# Antibody substitutions against a DUF2622 domain-containing protein

The target is a DUF2622 domain-containing protein: MAQFVTRVELLNASSDDYEKLHGEMKKRFFERNISGDDGKTYTLPTATYSIDSSLPIEEVRNSAVSAAAETGKVAWVITSGSTLSWSLPIEQ

The starting antibody Fv, numbered sequentially along each chain: VH: QVQLVQSGGGLVQPGGSLRVSCAASGFTFSEYAMDWVRQAPGKGFEWVGRSYDKASGGTTEYAASVRGRFTISRHTSEDLLYLELNTVKTEDTAVYFCARELFVRVGLLFISLGFDIWGQGTMVTVSS VL: DIQMTQSPSSVSASVGDRVIITCRASQGGSSDLAWYQQKPGRAPRLLIYDSDRLKSGVPSRFSGRGSGTEFTLTINSLQPEDFATYYCQQNFGSSVTFGGGTKVEIK

Predicted starting complex, target first:
Amino acid sequence: MAQFVTRVELLNASSDDYEKLHGEMKKRFFERNISGDDGKTYTLPTATYSIDSSLPIEEVRNSAVSAAAETGKVAWVITSGSTLSWSLPIEQ
Amino acid sequence: QVQLVQSGGGLVQPGGSLRVSCAASGFTFSEYAMDWVRQAPGKGFEWVGRSYDKASGGTTEYAASVRGRFTISRHTSEDLLYLELNTVKTEDTAVYFCARELFVRVGLLFISLGFDIWGQGTMVTVSS
Amino acid sequence: DIQMTQSPSSVSASVGDRVIITCRASQGGSSDLAWYQQKPGRAPRLLIYDSDRLKSGVPSRFSGRGSGTEFTLTINSLQPEDFATYYCQQNFGSSVTFGGGTKVEIK
Repeated sequence: MAQFVTRVELLNASSDDYEKLHGEMKKRFFERNISGDDGKTYTLPTATYSIDSSLPIEEVRNSAVSAAAETGKVAWVITSGSTLSWSLPIEQ
Repeated sequence: QVQLVQSGGGLVQPGGSLRVSCAASGFTFSEYAMDWVRQAPGKGFEWVGRSYDKASGGTTEYAASVRGRFTISRHTSEDLLYLELNTVKTEDTAVYFCARELFVRVGLLFISLGFDIWGQGTMVTVSS
Repeated sequence: DIQMTQSPSSVSASVGDRVIITCRASQGGSSDLAWYQQKPGRAPRLLIYDSDRLKSGVPSRFSGRGSGTEFTLTINSLQPEDFATYYCQQNFGSSVTFGGGTKVEIK
């Protein structure tokens, strides 16, 4: 069980392509926010997602790759399950 | 190597009791939800219950068919999952599998994705 | 209480055939359908989770799709090791429900 963070960059993409990406990531249980140890929820940067899962990290990455493929755009994807430190706004 | 090794089982009379055990190795046991699933001879599968992971509260949940008769518990220091079958009926005759759950947590929601690691199965026969 | 209806209950097929197995849920749920392969005397093996995600190490001839109440497992170009019984599984709330199984037999 780990908290994963995934960043997706779509190449040559419009805002509509990113809206499609966000929908596909949500279908796969990714969130655009992250929970801190303080119990608060923070907003992640653009096209940055979190997921809390018992999945292996490679399968988390592959899930994000699958989501990006639905946009029809070339994508760069990076996933980390390591300790995080952040400066982010609290989500409304 | 990730594995689940089962022990216990055997013959028990209706109304009797029996314990089945499942030993986990190769992963952090407390971080996973663990389940019992049974398969009657020549039949499909029936979910028996879940022991939730520590972060999800470490509670248990049972199928209606066994609630009040079966107990799922863990020996946390030895990475053991138990199923205690009490007041057994002939309908409880089955191979009992322990299984490790793949899951996602979204806020307070626990979302199961299925079972990625299974024990070898333990036969429980309820007969006079 | 979710009911899973799996069809067909059995199929006779030859190596190289395409086999399609269907599961239908009594209610719409999330897309958390899993597919398992079981050989006699063995524990089941997870093939696909979340309706279309291939588990690591499972051959690409297996694929899944579906949403809502209807889901399929497709075996493209059946191999000798694929003769087994296949089960679907879905969650609704905290409950776990399995289909009745589909036995794939050699013709």

All structures and effects on binding described here are computed, not measured.

## VH Leu102 to Gly, VL Ser56 to His

Q: What do glycine in CDR-H3 and histidine in CDR-L2 do together?

A: They are predicted to be severely damaging. In the starting baseline, VH Leu102 rests against target Leu55 and the VL Ser56 backbone hydrogen-bonds to target Glu59. The mutant cannot be placed reliably, perhaps because glycine removes hydrophobic contact and loosens the loop.

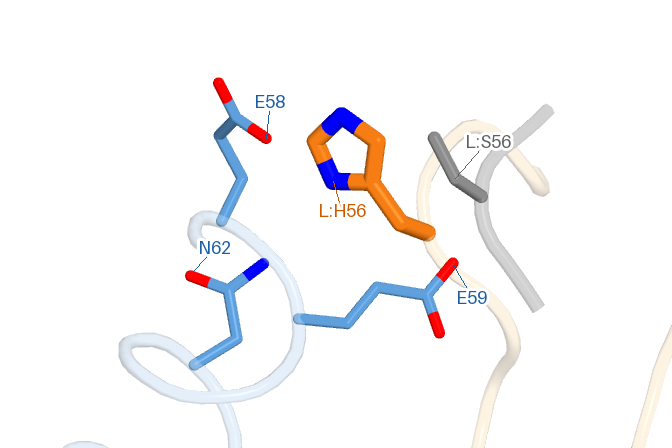
VL Ser56 to His, with the old side chain gray, the new one orange, and target Glu58, Glu59 and Asn62 blue. Here and below, any dashes link polar atoms that lie close in one sampled model; the text goes by what most predictions agree on, which may be fewer bonds.

## VH Glu101 to Pro, VH Leu102 to Lys

Q: How does CDR-H3 respond to proline and lysine here?

A: Predicted affinity is far lower. The baseline's VH Glu101 backbone hydrogen-bonds to target Ser54, but the mutant yields no dependable complex. Proline may distort that backbone, and lysine may suit hydrophobic target Leu55 poorly.

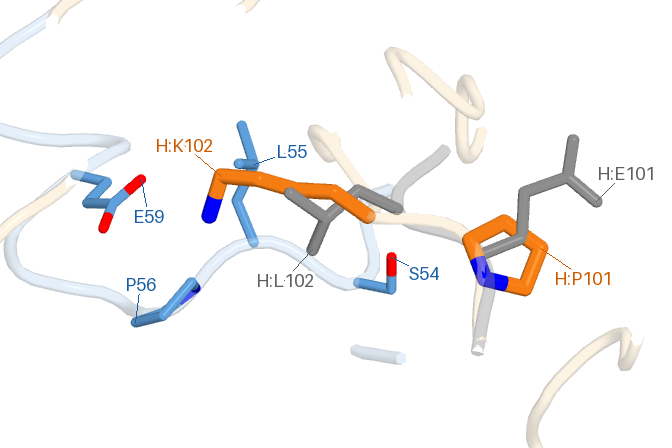
VH Glu101 to Pro and Leu102 to Lys, overlaid on the baseline pose near target Ser54 and Leu55.

## VL Arg53 to Asp

Q: What follows from reversing this CDR-L2 charge?

A: It is predicted to be tolerated, and the baseline stays. Arginine hydrogen-bonds to target Ser66 but sits against the likewise positive target Arg28. Aspartate instead forms a salt bridge with that residue and a hydrogen bond with target Ser63. Contacts lost elsewhere may offset the better charge match.

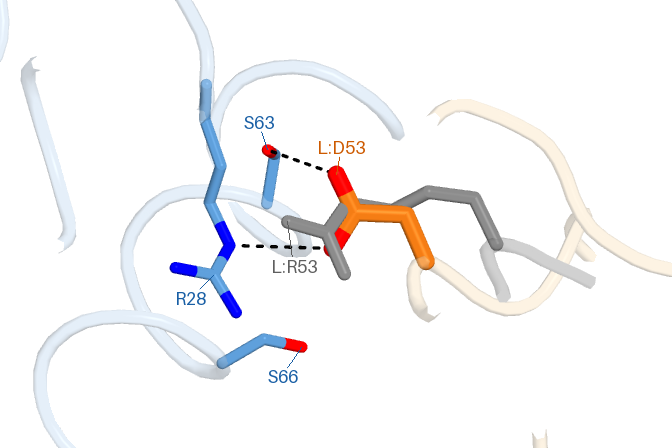
VL Arg53 to Asp beside target Arg28, Ser63 and Ser66.

## VH Leu102 to Asp, VH Phe103 to Ile

Q: How do aspartate and isoleucine fare in CDR-H3?

A: The mutant ranks far worse. Baseline VH Phe103 touches target Met1 and makes backbone hydrogen bonds with target Ser53 and Ser54. No reliable mutant structure emerges, but burying aspartate against target Leu55 and losing the ring could both be costly.

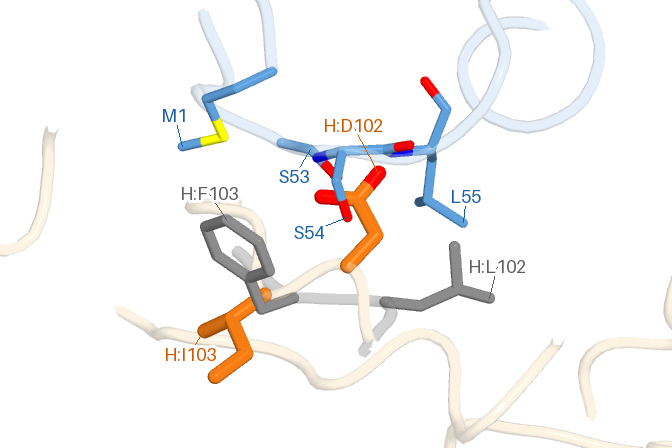
VH Leu102 to Asp and Phe103 to Ile, overlaid on the baseline pose near target Met1, Ser54 and Leu55.

## VL Tyr49 to Arg, VL Ser56 to Lys

Q: What does added positive charge do in the framework and CDR-L2?

A: It is expected to reduce affinity. VL Arg49 trades tyrosine's packing and hydrogen bond with target Glu59 for a salt bridge, while VL Lys56 loses serine's hold on the same residue. Charge pairing apparently cannot replace that fit.

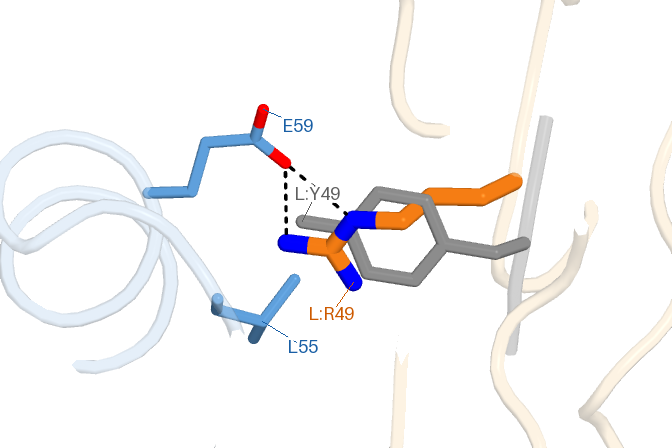
VL Tyr49 to Arg with target Leu55 and Glu59.

## VH Tyr32 to Arg, VH Leu113 to Val

Q: What about arginine in CDR-H1 with valine in CDR-H3?

A: The pair is predicted to impair binding greatly. Baseline VH Tyr32 and Leu113 lie against target Ser54 and Leu55, respectively. The mutant's placement is uncertain, so poorer coverage of that loop is only a possible cause.

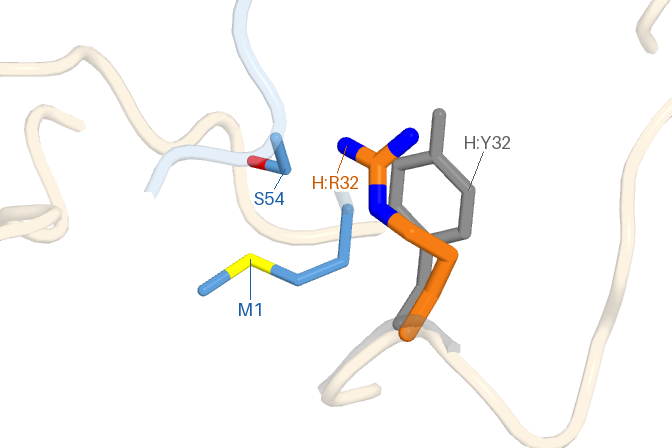
VH Tyr32 to Arg, overlaid on the baseline pose near target Met1 and Ser54.

## VH Ala55 to Arg

Q: How does a long, positive side chain fare in CDR-H2?

A: It is predicted to improve binding and joins the baseline. Alanine has no stable target contact, whereas arginine reaches target Asp52. The resulting salt bridge probably explains the gain.

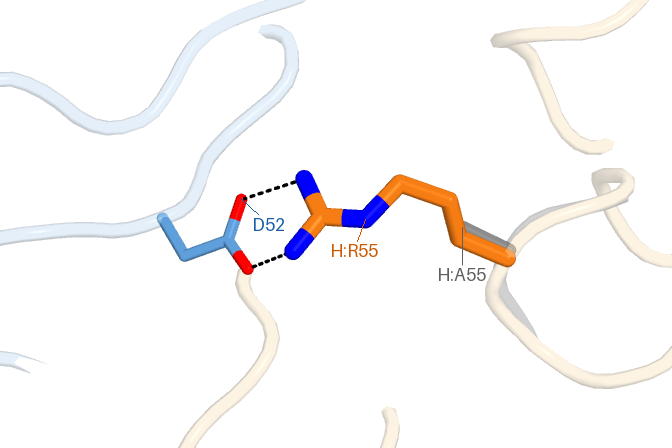
VH Ala55 to Arg with target Asp52.

## VH Glu101 to Asp, VL Arg53 to Met

Q: What comes of a shorter acid in CDR-H3 and methionine in CDR-L2?

A: Predicted affinity is higher, and both substitutions carry forward. Either acid only grazes target Ser54. Methionine gives up a hydrogen bond to target Ser63 but nestles against target Asn62 and Ser63, removing a positive charge near target Arg28. Reduced repulsion may help, though neither substitution is tested alone.

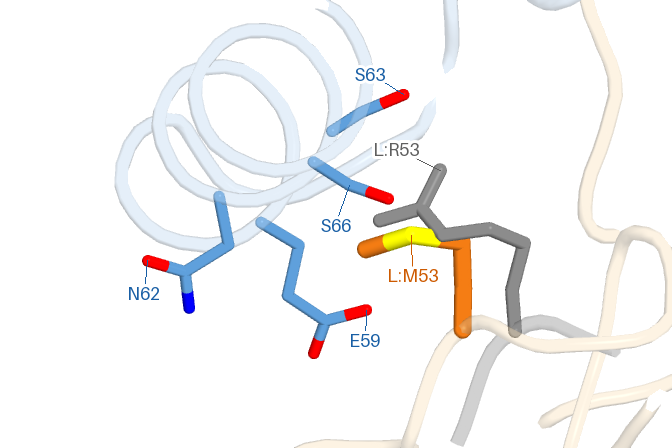
VL Arg53 to Met beside target Asn62 and Ser63.

## VH Asp101 to Glu, VL Met53 to His

Q: What if glutamate returns and histidine replaces methionine?

A: This mutant ranks far worse. VH Glu101 still skims target Ser54. Histidine leaves target Asn62, meets target Arg28 and hydrogen-bonds to target Ser63, while VH Val104 loses target Ser53. These modest shifts do not explain so large a drop.

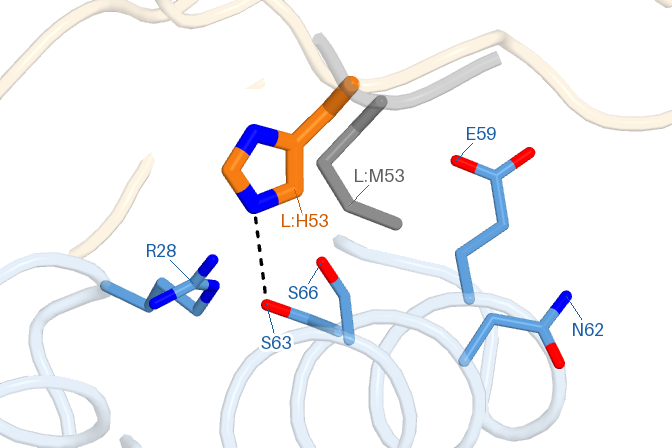
VL Met53 to His among target Arg28, Asn62 and Ser63.

## VH Tyr32 to Trp, VH Val104 to Trp

Q: How do tryptophans in CDR-H1 and CDR-H3 perform?

A: They are expected to reduce affinity sharply. Baseline VH Val104 fits among target Phe29, Ile51 and Ser53. Tryptophan may be too bulky there, although there is no trustworthy mutant complex to confirm it.

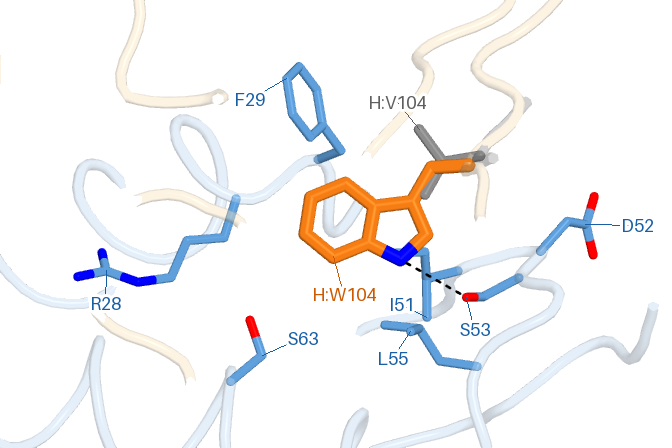
VH Val104 to Trp among target Phe29, Ile51 and Ser53.

## VH Tyr32 to Phe, VH Asp101 to Arg

Q: What happens when CDR-H1 drops a hydroxyl and CDR-H3 reverses a charge?

A: The combination is predicted to be highly damaging. Both positions meet target Ser54 much as before, but VH Val104 and Arg105 lose packing against target Ser53 and Asp52, respectively. The charge reversal may disturb CDR-H3 indirectly.

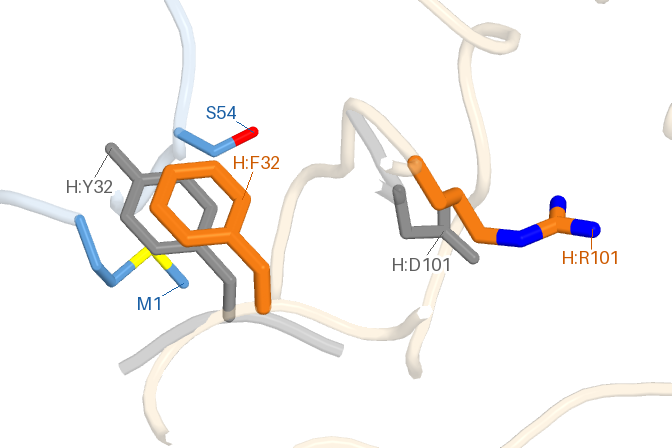
VH Tyr32 to Phe and Asp101 to Arg near target Met1 and Ser54.

## VH Tyr32 to Asn, VH Ile111 to Phe

Q: What if CDR-H1 loses a ring and CDR-H3 acquires one?

A: Predicted affinity is about the same, so neither is kept. Asparagine only brushes target Ser54, phenylalanine preserves isoleucine's contact with target Phe29, and the VH Arg55 salt bridge disappears. The new ring might compensate for these losses.

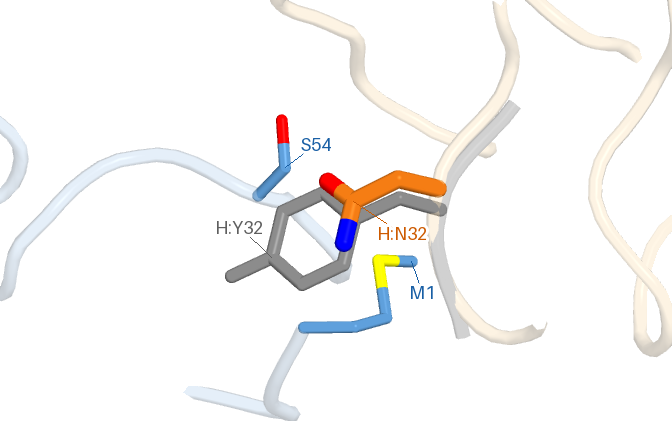
VH Tyr32 to Asn near target Met1 and Ser54.

## VH Arg105 to Phe

Q: How does an aromatic ring compare with arginine at this CDR-H3 site?

A: It ranks about level, leaving the baseline unchanged. Phenylalanine gives up a salt bridge with target Asp52 but adds contact with target Met1. The backbone hydrogen bond to target Asp52 survives, which may explain the tolerance.

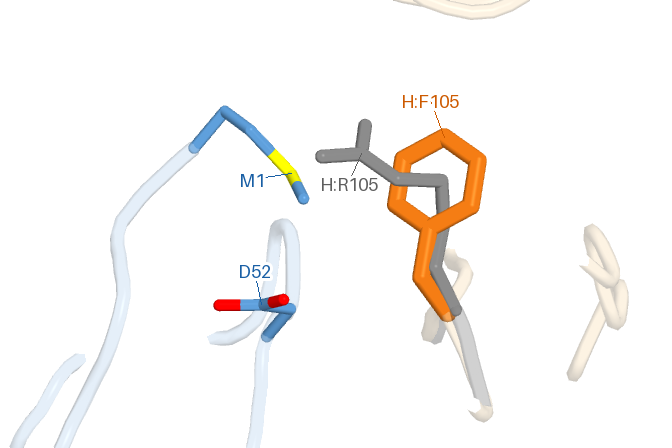
VH Arg105 to Phe with target Met1 and Asp52.

## VL Tyr49 to Glu, VL Asp52 to Tyr

Q: What do a framework glutamate and a CDR-L2 tyrosine bring?

A: They are predicted to impair binding. VL Glu49 loses tyrosine's contacts with target Leu55 and Glu59 and probably repels the latter. VL Tyr52 touches target Ser66 but exchanges a salt bridge with target Arg28 for a hydrogen bond.

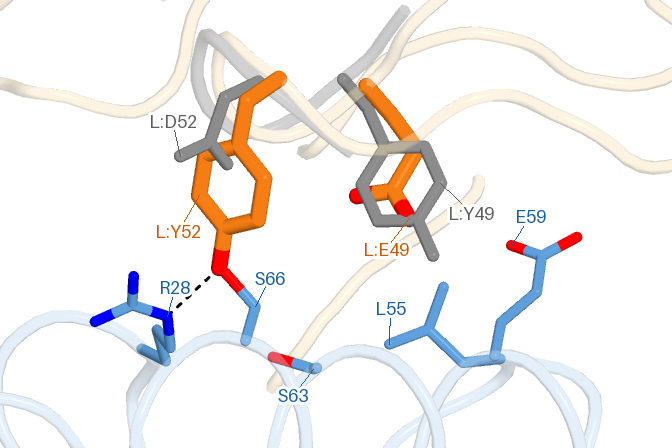
VL Tyr49 to Glu and Asp52 to Tyr with target Arg28, Leu55, Glu59 and Ser66.

## VH Val106 to Leu, VL Met53 to Ala

Q: What results from enlarging a CDR-H3 side chain and trimming one in CDR-L2?

A: The pair is predicted to be tolerated but is not adopted. Leucine keeps target Glu31 and loses target Phe29, while alanine falls short of target Asn62 and Ser63. The lost contacts therefore seem dispensable.

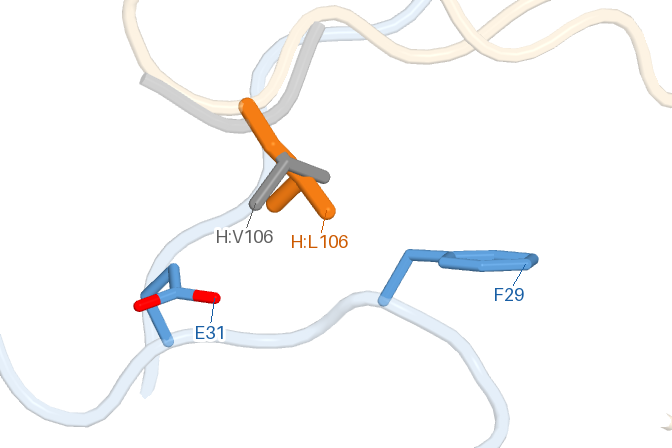
VH Val106 to Leu beside target Phe29 and Glu31.

## VH Leu102 to Ile, VH Leu113 to Val

Q: How do beta-branched residues compare with these CDR-H3 leucines?

A: Predicted affinity is lower. VH Ile102 still meets target Leu55, but the shorter VH Val113 loses it and retains only target Phe29. The VH Arg55 salt bridge and a VH Phe103 backbone hydrogen bond also go, suggesting that shape matters alongside hydrophobicity.

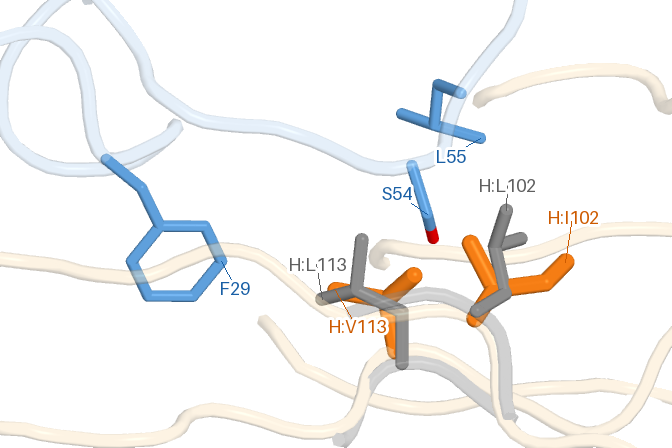
VH Leu102 to Ile and Leu113 to Val with target Phe29 and Leu55.

## VH Arg105 to Tyr, VL Lys55 to Arg

Q: What do tyrosine in CDR-H3 and arginine in CDR-L2 do together?

A: They are predicted to be advantageous, and both enter the baseline. Tyrosine loses the salt bridge to target Asp52, keeps the backbone bond and gains target Met1. VL Arg55 preserves lysine's salt bridge with target Glu59. Phenylalanine at VH 105 makes similar contacts without benefit, so the source of the gain is unclear.

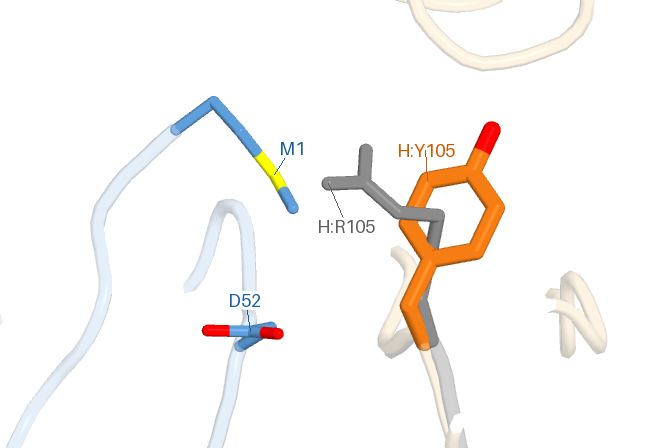
VH Arg105 to Tyr with target Met1 and Asp52.

## The final design

The best design ranks far better than the start and has a confidently predicted interface. It carries VH Ala55 to Arg, Glu101 to Asp and Arg105 to Tyr, plus VL Arg53 to Met and Lys55 to Arg.

Its sequence: VH: QVQLVQSGGGLVQPGGSLRVSCAASGFTFSEYAMDWVRQAPGKGFEWVGRSYDKRSGGTTEYAASVRGRFTISRHTSEDLLYLELNTVKTEDTAVYFCARDLFVYVGLLFISLGFDIWGQGTMVTVSS VL: DIQMTQSPSSVSASVGDRVIITCRASQGGSSDLAWYQQKPGRAPRLLIYDSDMLRSGVPSRFSGRGSGTEFTLTINSLQPEDFATYYCQQNFGSSVTFGGGTKVEIK

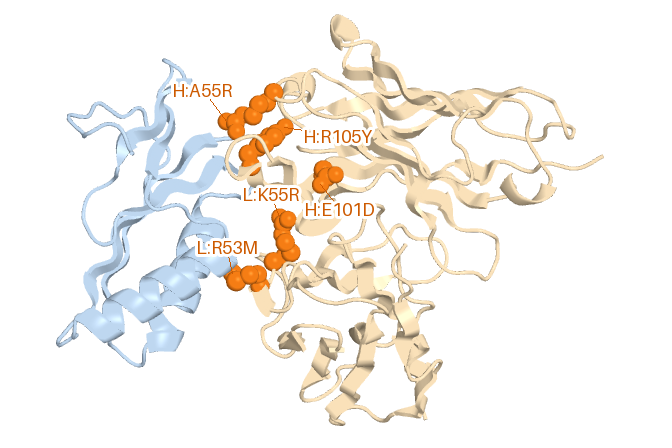
The final complex, with the target pale blue, the binder pale orange and substituted side chains as orange spheres.

## What this target wants

The predictions favor a CDR-H3 that pairs its backbone with target Ser54 and Asp52 through VH 103 and 105, and covers target Phe29, Ile51 and Leu55 with hydrophobic side chains. Leucine at VH 102 and 113, phenylalanine at VH 103 and valine at VH 104 look worth keeping, although their replacements are tested only in pairs. VH 105 accepts an aromatic ring against target Met1.

Around this core, they favor VH Arg55 opposite target Asp52, and VL Tyr49, Ser56 and a positive residue at VL 55 around target Glu59. Methionine or alanine suits VL 53 alongside VH Asp101.

The combinations to avoid put charge or glycine at VH 102, proline or arginine at VH 101, tryptophan at VH 104, valine at VH 113, either charge at VL 49, or VL His53 with VH Glu101. A new salt bridge does not guarantee higher predicted affinity, especially when existing contacts are lost.